# Fitting a minibinder to an aryl carrier protein

How do you cover a greasy patch that comes mixed with negative charge? At this site, nonpolar side chains that favor burial lie beside aspartates and glutamates that are costly to take out of water, and a binder has to accommodate both. Our target is a bifunctional isochorismate lyase/aryl carrier protein from Actinomycetes, possibly just one domain of it. Every structure and outcome here is a computed prediction, not an experimental measurement.

Target sequence: MATPDGDPAAAVDIERMRADVAAALEEPPEAIGDHDDLLDRGLDSIRLMSLVESWRSGGSEVGFIDLAETPTLDAWVRLLGGEQRGATT

Starting minibinder, 88 residues: SRLMLMVKKFKVLFNKEDFGEDGQRLFLLAVLIARRPTRKTLEQIKAAKEKLVKNHPGFPLVGDVESLADELIEEAEKVVAAIEAANN

Predicted starting complex, target first:
């Protein structure tokens, strides 16, 4: 199990999020495209909110109003985790 | 669609007053019902409205949010019932 002690490995990344979304839809991860509209995929709202909460535990304060604007894995990984964790350049 | 118009109205209200997680949940549900009207999402909206109102007594815009949610529920019921009828 990797430690996060200065390692830039994100707590949230697109493949983890893809797997979580796929599991919630009972589909394989490869069925979930980077630019698929996730709100059109039929995700249960309670499950989706739980997933977002687990993803936000990495420190993001982004809410659903912002996520709903661009509802794709590609956009969500940037809003929730990667850019905020990668602020150290 | 009328559901999408209501989503836009929710966005205006939630930009004016912060209802925390309850507002985030209700907004997400409004977006979902407008994109994919289902009986399950409709029932979740009813529950989310009740929770938001219960948790935010005295908030200046809580009455506006409740009224808009009631309109959403009424319109969504018509749409869901029409879809259910068309599937038979």
């Amino acid at each position: 199990m990797a430690t996060p002690d200065g390692d830039p490995a994100a707590a949230v990344d697109i493949e983890r999020m893809r797997a979580d979304v796929a599991a919630a839809l009972e589909e394989p991860p490869e069925a979930i495209g980077d630019h698929d509209d996730l709100l059109d995929r039929g995700l249960d709202s309670i499950r989706l909110m739980s997933l977002v909460e687990s993803w936000r535990s990495g420190g993001s304060e982004v809410g659903f109003i912002d996520l709903a604007e661009t509802p794709t894995l590609d956009a969500w990984v940037r809003l929730l985790g990667g850019e905020q964790r990668g602020a150290t350049t | 669609s009328r559901l999408m118009l209501m989503v836009k109205k929710f966005k205006v209200l939630f930009n004016k007053e912060d209802f925390g997680e309850d507002g985030q949940r209700l907004f997400l549900l409004a977006v979902l019902i407008a994109r994919r009207p289902t009986r399950k999402t409709l029932e979740q909206i009813k529950a989310a409205k009740e929770k938001l109102v219960k948790n935010h007594p005295g908030f200046p815009l809580v009455g506006d949010v409740e009224s808009l949610a009631d309109e959403l529920i009424e319109e969504a019921e018509k749409v869901v019932a029409a879809i259910e009828a068309a599937n038979n």

The binder faces the target mainly through its second helix, with the first alongside. Each trial modifies the current lead, meaning the best design so far, and is judged against it.

## The second helix and its neighbor

We begin with Leu28→Trp, in the binder's second helix, where leucine rests against the target's Leu48 and Phe64. Predicted binding is essentially unchanged, so the starting design remains the current lead. Tryptophan reaches target Leu39, Asp44, Ser45 and Phe64, but the binder shifts and its Gln24 loses hydrogen bonds to the target backbone. The gains and losses may simply cancel.

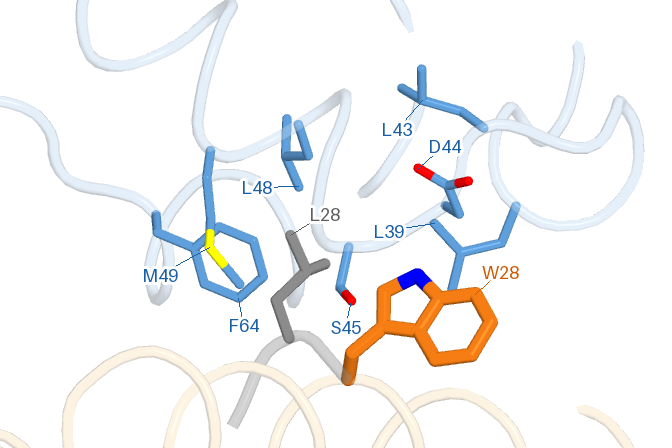
Leu28→Trp, with the old side chain in gray, the new one in orange, and target residues including Leu39, Leu48 and Phe64 in blue. Throughout, dashed lines are the polar contacts of just the one model drawn; a bond that most other predictions lack is treated as absent in the text.

Next comes Arg25→His, on the same helix, replacing an arginine that lies against target Met49. This substitution is predicted to improve binding, and we carry it forward. Histidine keeps the Met49 contact and adds a hydrogen bond to target Ser45. Its compact ring plausibly places a nitrogen within easy reach of that small polar residue.

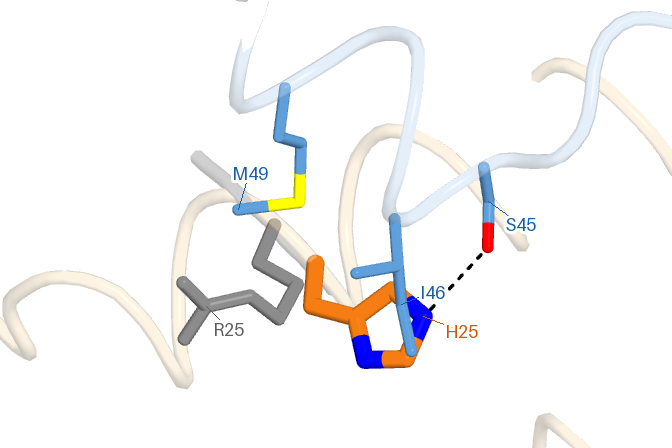
Arg25→His beside target Ser45, Ile46 and Met49.

Now we combine Phe14→Leu, in the first helix, with Gln24→Val, in the second. Both original residues touch target Ile65, and the glutamine also hydrogen bonds to the backbone of target Phe64. The pair is predicted to destabilize the complex and is set aside. Leu14 still meets Ile65, while Val24 sits against target Met49 and Phe64 in a shifted arrangement. Valine's side chain cannot hydrogen bond, which may contribute, but we cannot separate the two substitutions.

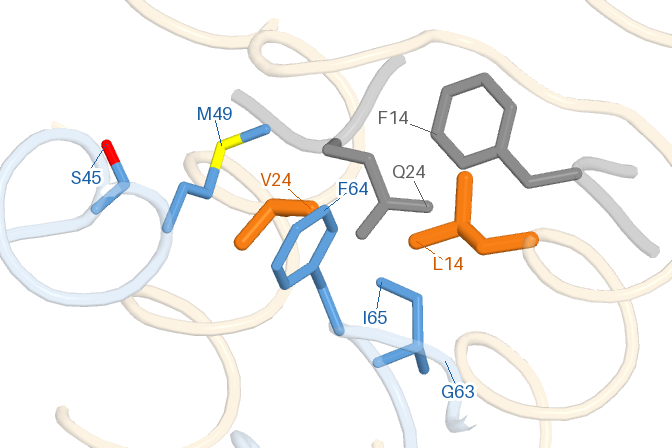
Phe14→Leu and Gln24→Val near target Met49, Phe64 and Ile65.

Suppose Phe14→Leu is paired instead with Phe27→Asn, in the second helix. Both phenylalanines lean on target Ile65. This combination is predicted to impair binding severely, and the current lead stands. No reliable bound arrangement emerges, so we have no new contacts to inspect. Removing both rings may leave too little nonpolar cover for Ile65.

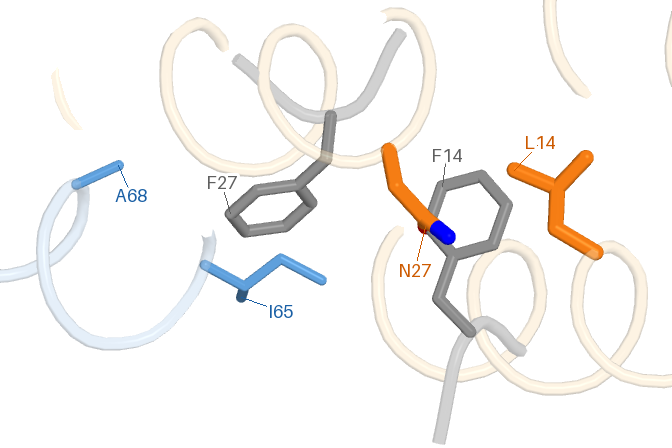
Phe14→Leu and Phe27→Asn with target Ile65 and Ala68.

With Leu28→Phe we revisit a leucine that, in the current lead, touches target Ser45, Leu48 and Phe64. The substitution is predicted to stabilize the complex greatly, and it joins His25 in the current lead. Phenylalanine retains those partners and extends to target Leu39 and Asp44. Elsewhere, binder Phe27 gains contact with target Glu69, although binder Gln24 loses its hydrogen bond to the Phe64 backbone. Recall that tryptophan gave up Leu48 and displaced the binder. A phenyl ring seems large enough to span this patch, yet small enough to settle into it.

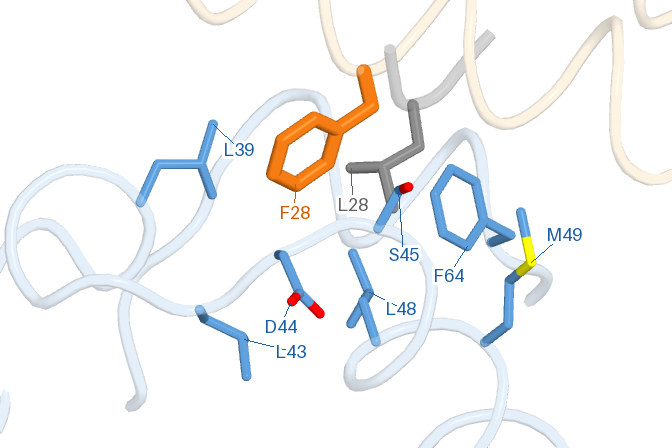
Leu28→Phe among target Leu39, Asp44, Ser45, Leu48 and Phe64.

## The acidic edges

Toward the end of the second helix, we make Leu32→Lys and Arg35→Lys together. The leucine contacts target Leu39, while the arginine forms a salt bridge with target Asp37 and rests on Pro71. Together they are predicted to improve binding, so both enter the current lead. Lys35 preserves the arginine's interactions, and Lys32 only grazes Leu39. These contacts do not explain the gain. Extra positive charge near an acidic surface might help, but neither substitution can take individual credit.

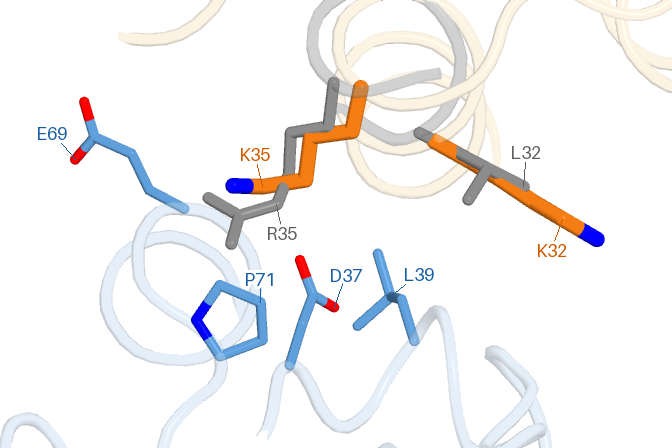
Leu32→Lys and Arg35→Lys near target Asp37, Leu39 and Pro71.

Over on the first helix, Lys11→Leu replaces a side chain that lies along target Ile65 and Glu69 and forms salt bridges with Asp66 and Glu69. It is predicted to destabilize the complex sharply, and we keep lysine. Leucine hardly reaches Ile65 or Glu69, and binder Phe14 loses its hold on Ile65 too. The position probably needs lysine's length and the charge at its tip.

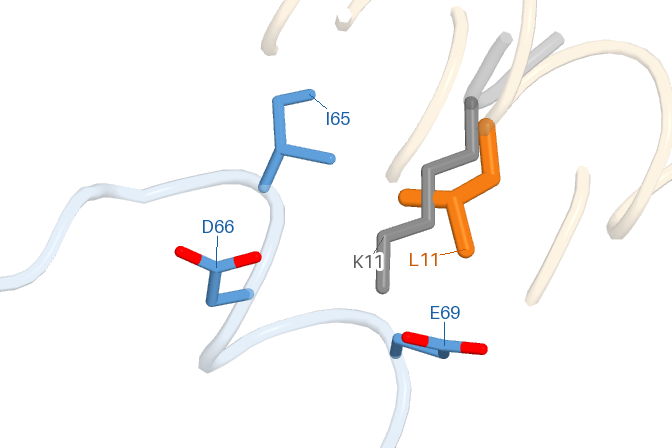
Lys11→Leu facing target Ile65, Asp66 and Glu69.

## Along the target helix from Phe64 to Glu69

Consider Phe27→Ile. In the current lead, this ring on the binder's second helix lies across target Ile65, Ala68 and Glu69. The substitution is predicted to impair binding greatly, so it is dropped. Isoleucine holds on to Ile65 alone. It is thoroughly hydrophobic, but its short, branched shape apparently cannot cover the same stretch of helix.

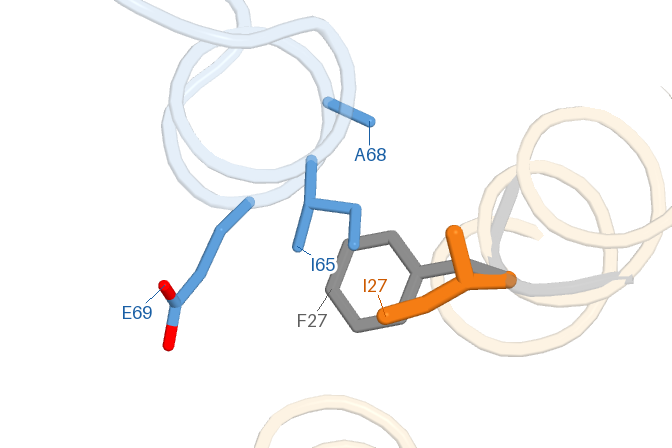
Phe27→Ile against target Ile65, Ala68 and Glu69.

One turn along, Val31→Ile adds a carbon to a side chain that touches target Leu39. This is predicted to destabilize the complex, and valine stays. Isoleucine contacts target Ala68 and Glu69 instead, while Arg36, in the binder's following loop, loses its salt bridge with target Asp40. The extra bulk may disturb the seating of this end of the helix.

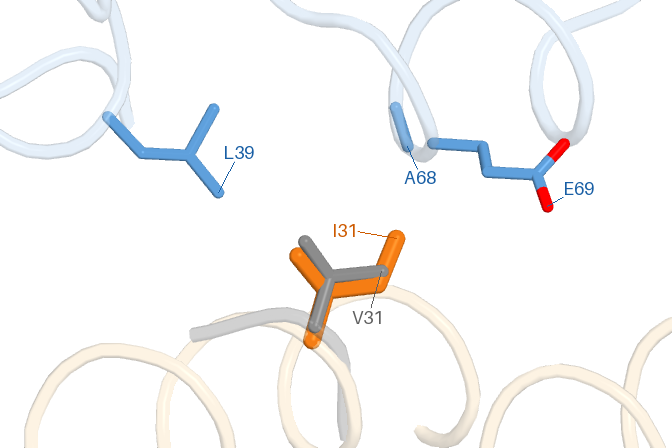
Val31→Ile with target Leu39, Ala68 and Glu69.

The next trial joins Gln24→Lys with Phe28→Leu. The glutamine touches target Phe64, and the ring spans target Leu39, Asp44, Ser45, Leu48 and Phe64. The pair is predicted to impair binding substantially, and neither is kept. Lys24 meets target Met49 and Phe64, Leu28 retains only Leu39 and Ser45, and binder His25 loses its hydrogen bond. Our earlier comparison of leucine with phenylalanine makes the missing ring a likely cause, although lysine may contribute.

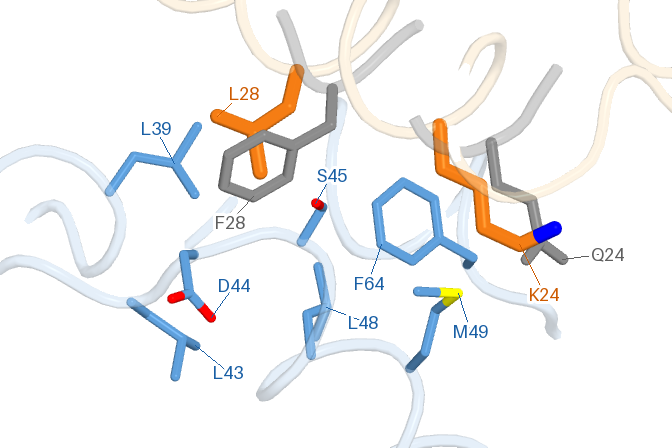
Gln24→Lys and Phe28→Leu near target Leu39, Ser45, Met49 and Phe64.

Now take Lys11→His with Glu21→Val. The lysine pairs with target Asp66 and Glu69, and the glutamate, in the second helix, touches target Met49. These substitutions are predicted to destabilize the complex, leaving the current lead in place. Val21 still touches Met49. His11 contacts target Ile65 but offers the acids hydrogen bonds in place of salt bridges. A mostly neutral histidine is plausibly a poorer partner for them, though this trial does not isolate it.

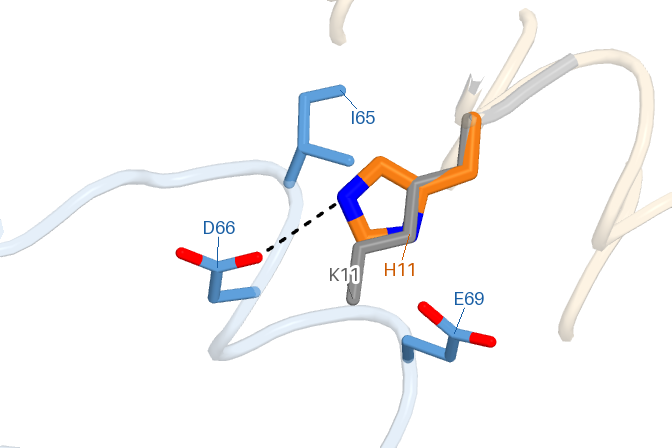
Lys11→His beside target Ile65, Asp66 and Glu69.

What about Gln24→Phe, where the binder's glutamine rests against target Phe64? It is predicted to impair binding, so we retain glutamine. The new ring touches target Met49 and Ile65 as well as Phe64. Those broader contacts leave the outcome unexplained, and they remind us that touching more of a target need not mean fitting it better.

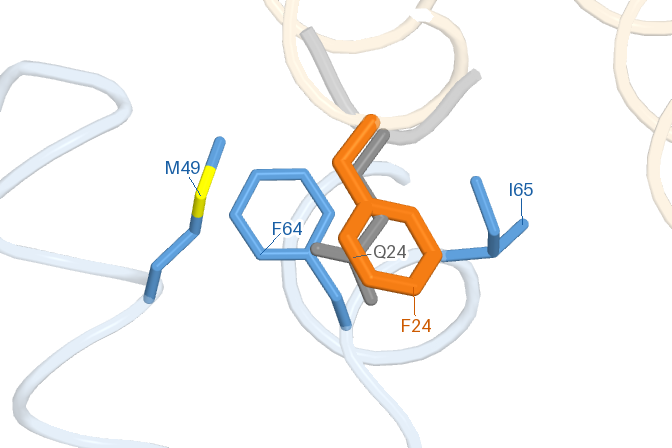
Gln24→Phe with target Met49, Phe64 and Ile65.

## The nonpolar center and its surroundings

Phe28→Ala puts a methyl group in place of the side chain that stretches from target Leu39 to Leu48 and Phe64. It is predicted to destabilize the complex severely and goes no further. Alanine only brushes target Leu39, Ser45 and Phe64, presumably leaving much of the ring's space unfilled.

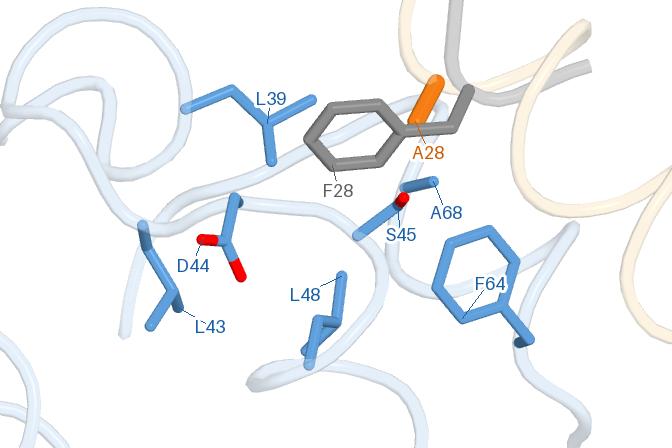
Phe28→Ala among target Leu39, Ser45, Leu48 and Phe64.

Phe28→Ile exchanges that same ring, with the same partners, for a branched side chain. This too is predicted to impair binding greatly, and phenylalanine remains. Isoleucine reaches target Leu39, Ser45 and Phe64 but misses Asp44 and Leu48, and binder His25 no longer hydrogen bonds to Ser45. The ring's breadth may both fill the patch and keep its neighbors in position.

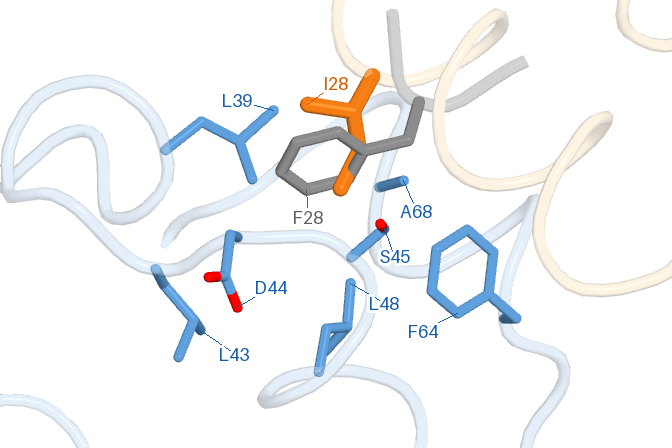
Phe28→Ile with target Leu39, Asp44, Ser45, Leu48 and Phe64.

In the first helix, Met4→Lys changes a residue with no consistent target contact. The predicted stability of the complex is about the same, so the current lead keeps methionine. Lysine finds no lasting partner either, suggesting that positive charge offers little at this distance from the target's acids.

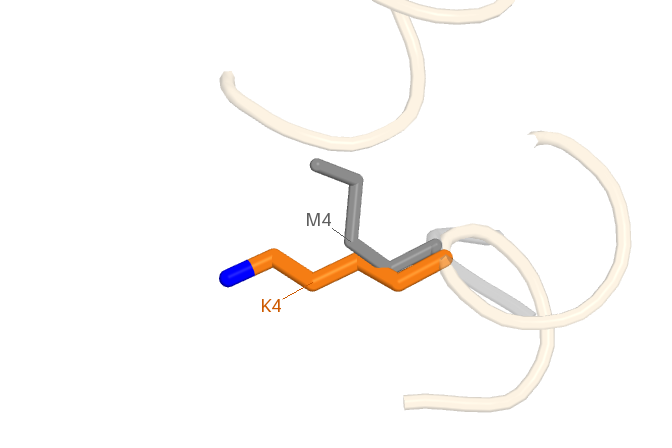
Met4→Lys, with no target residue near enough to draw.

Back in the second helix, Phe27→Leu replaces the ring lying over target Ile65, Ala68 and Glu69. The substitution is predicted to destabilize the complex markedly, and we discard it. Leucine keeps only Ile65, and binder Phe14 and Glu21 lose contact with target Ile65 and Met49, respectively. As with isoleucine, a smaller aliphatic group seems unable to match the ring's flat surface.

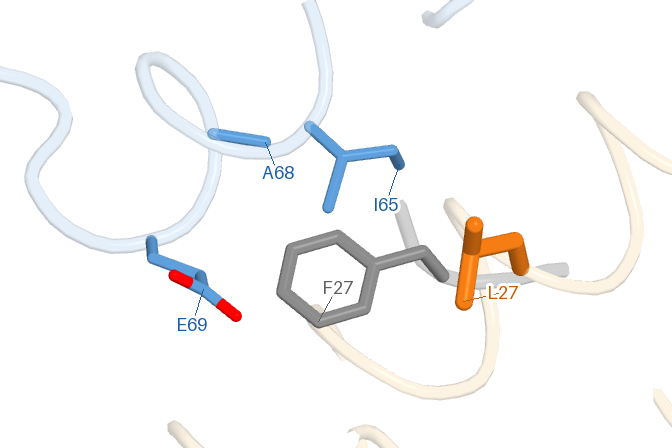
Phe27→Leu beside target Ile65, Ala68 and Glu69.

Phe27→Gln places a flexible, polar side chain where the ring meets those same target residues. It is predicted to impair binding heavily, so the current lead is unchanged. Glutamine also touches only Ile65. Binder Val31 picks up target Ala68 and Glu69, evidently without compensating. The shared pattern across these replacements points to lost coverage by residue 27 as the likely cause.

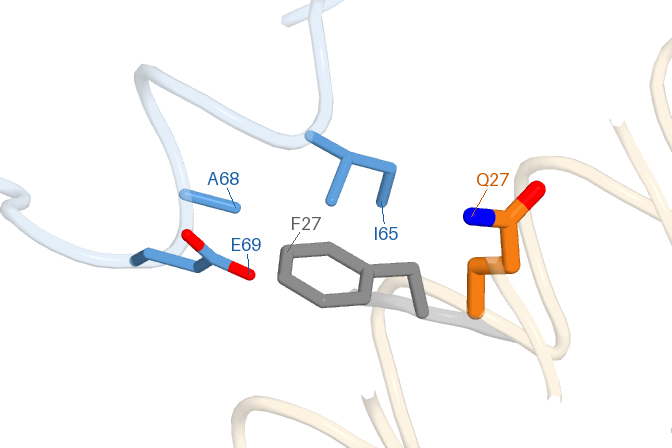
Phe27→Gln facing target Ile65, Ala68 and Glu69.

Now we pair Phe28→Leu with Val31→Glu. Both original residues touch target Leu39, and the ring also covers Asp44, Ser45, Leu48 and Phe64. The combination is predicted to destabilize the complex greatly and is not adopted. The binder cannot be placed with confidence, so its new contacts are unknown. Losing the ring and bringing a carboxylate toward a greasy, acidic surface could both be costly.

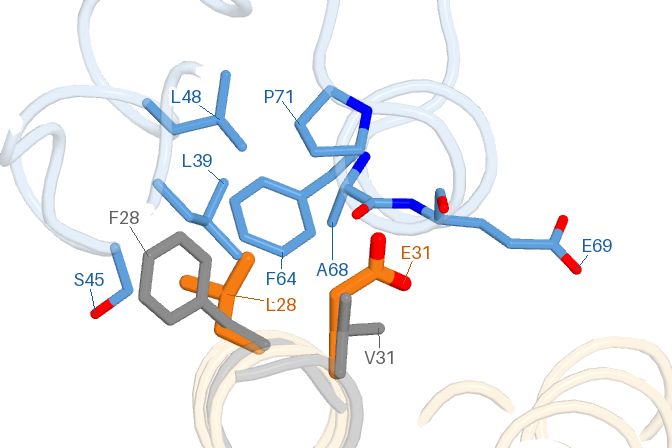
Phe28→Leu and Val31→Glu, laid onto the earlier design's pose, near target Leu39, Phe64, Ala68 and Glu69.

## The interface as a whole

The best design overall carries Arg25→His, Leu28→Phe, Leu32→Lys and Arg35→Lys. Together, these are predicted to improve binding greatly over the start, and the interface is modelled with confidence.

Final sequence: SRLMLMVKKFKVLFNKEDFGEDGQHLFFLAVKIAKRPTRKTLEQIKAAKEKLVKNHPGFPLVGDVESLADELIEEAEKVVAAIEAANN

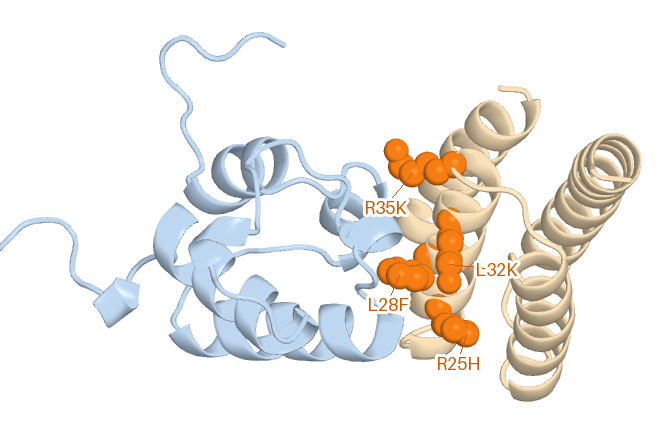
The whole final complex, with the target pale blue, the binder pale orange, and side chains that differ from the start as orange spheres.

So what does this target want from a binder? At the center, the predictions favor phenylalanine at binder positions 27 and 28. Phe27 lies across target Ile65, Ala68 and Glu69, while Phe28 fills the patch around target Leu39, Leu48 and Phe64. Shape appears to matter as much as hydrophobicity, since leucine and isoleucine fall far short at both positions, and tryptophan at 28 only matches leucine.

Around those rings, the predictions favor long, positive side chains within reach of an acid: binder Lys11 for target Asp66 and Glu69, with the modelled interface also pairing binder Lys35 and Arg36 with target Asp37 and Asp40. They also favor histidine at 25, hydrogen bonding to target Ser45, and lysine at 32, at least in company with Lys35.

They argue against shrinking either ring, giving up the charge at 11, or enlarging Val31, and none of the variants that replace Gln24 matches the current lead it comes from. The favored pattern is well-fitted rings on the nonpolar surface, with positive charge placed where the target's acids can meet it.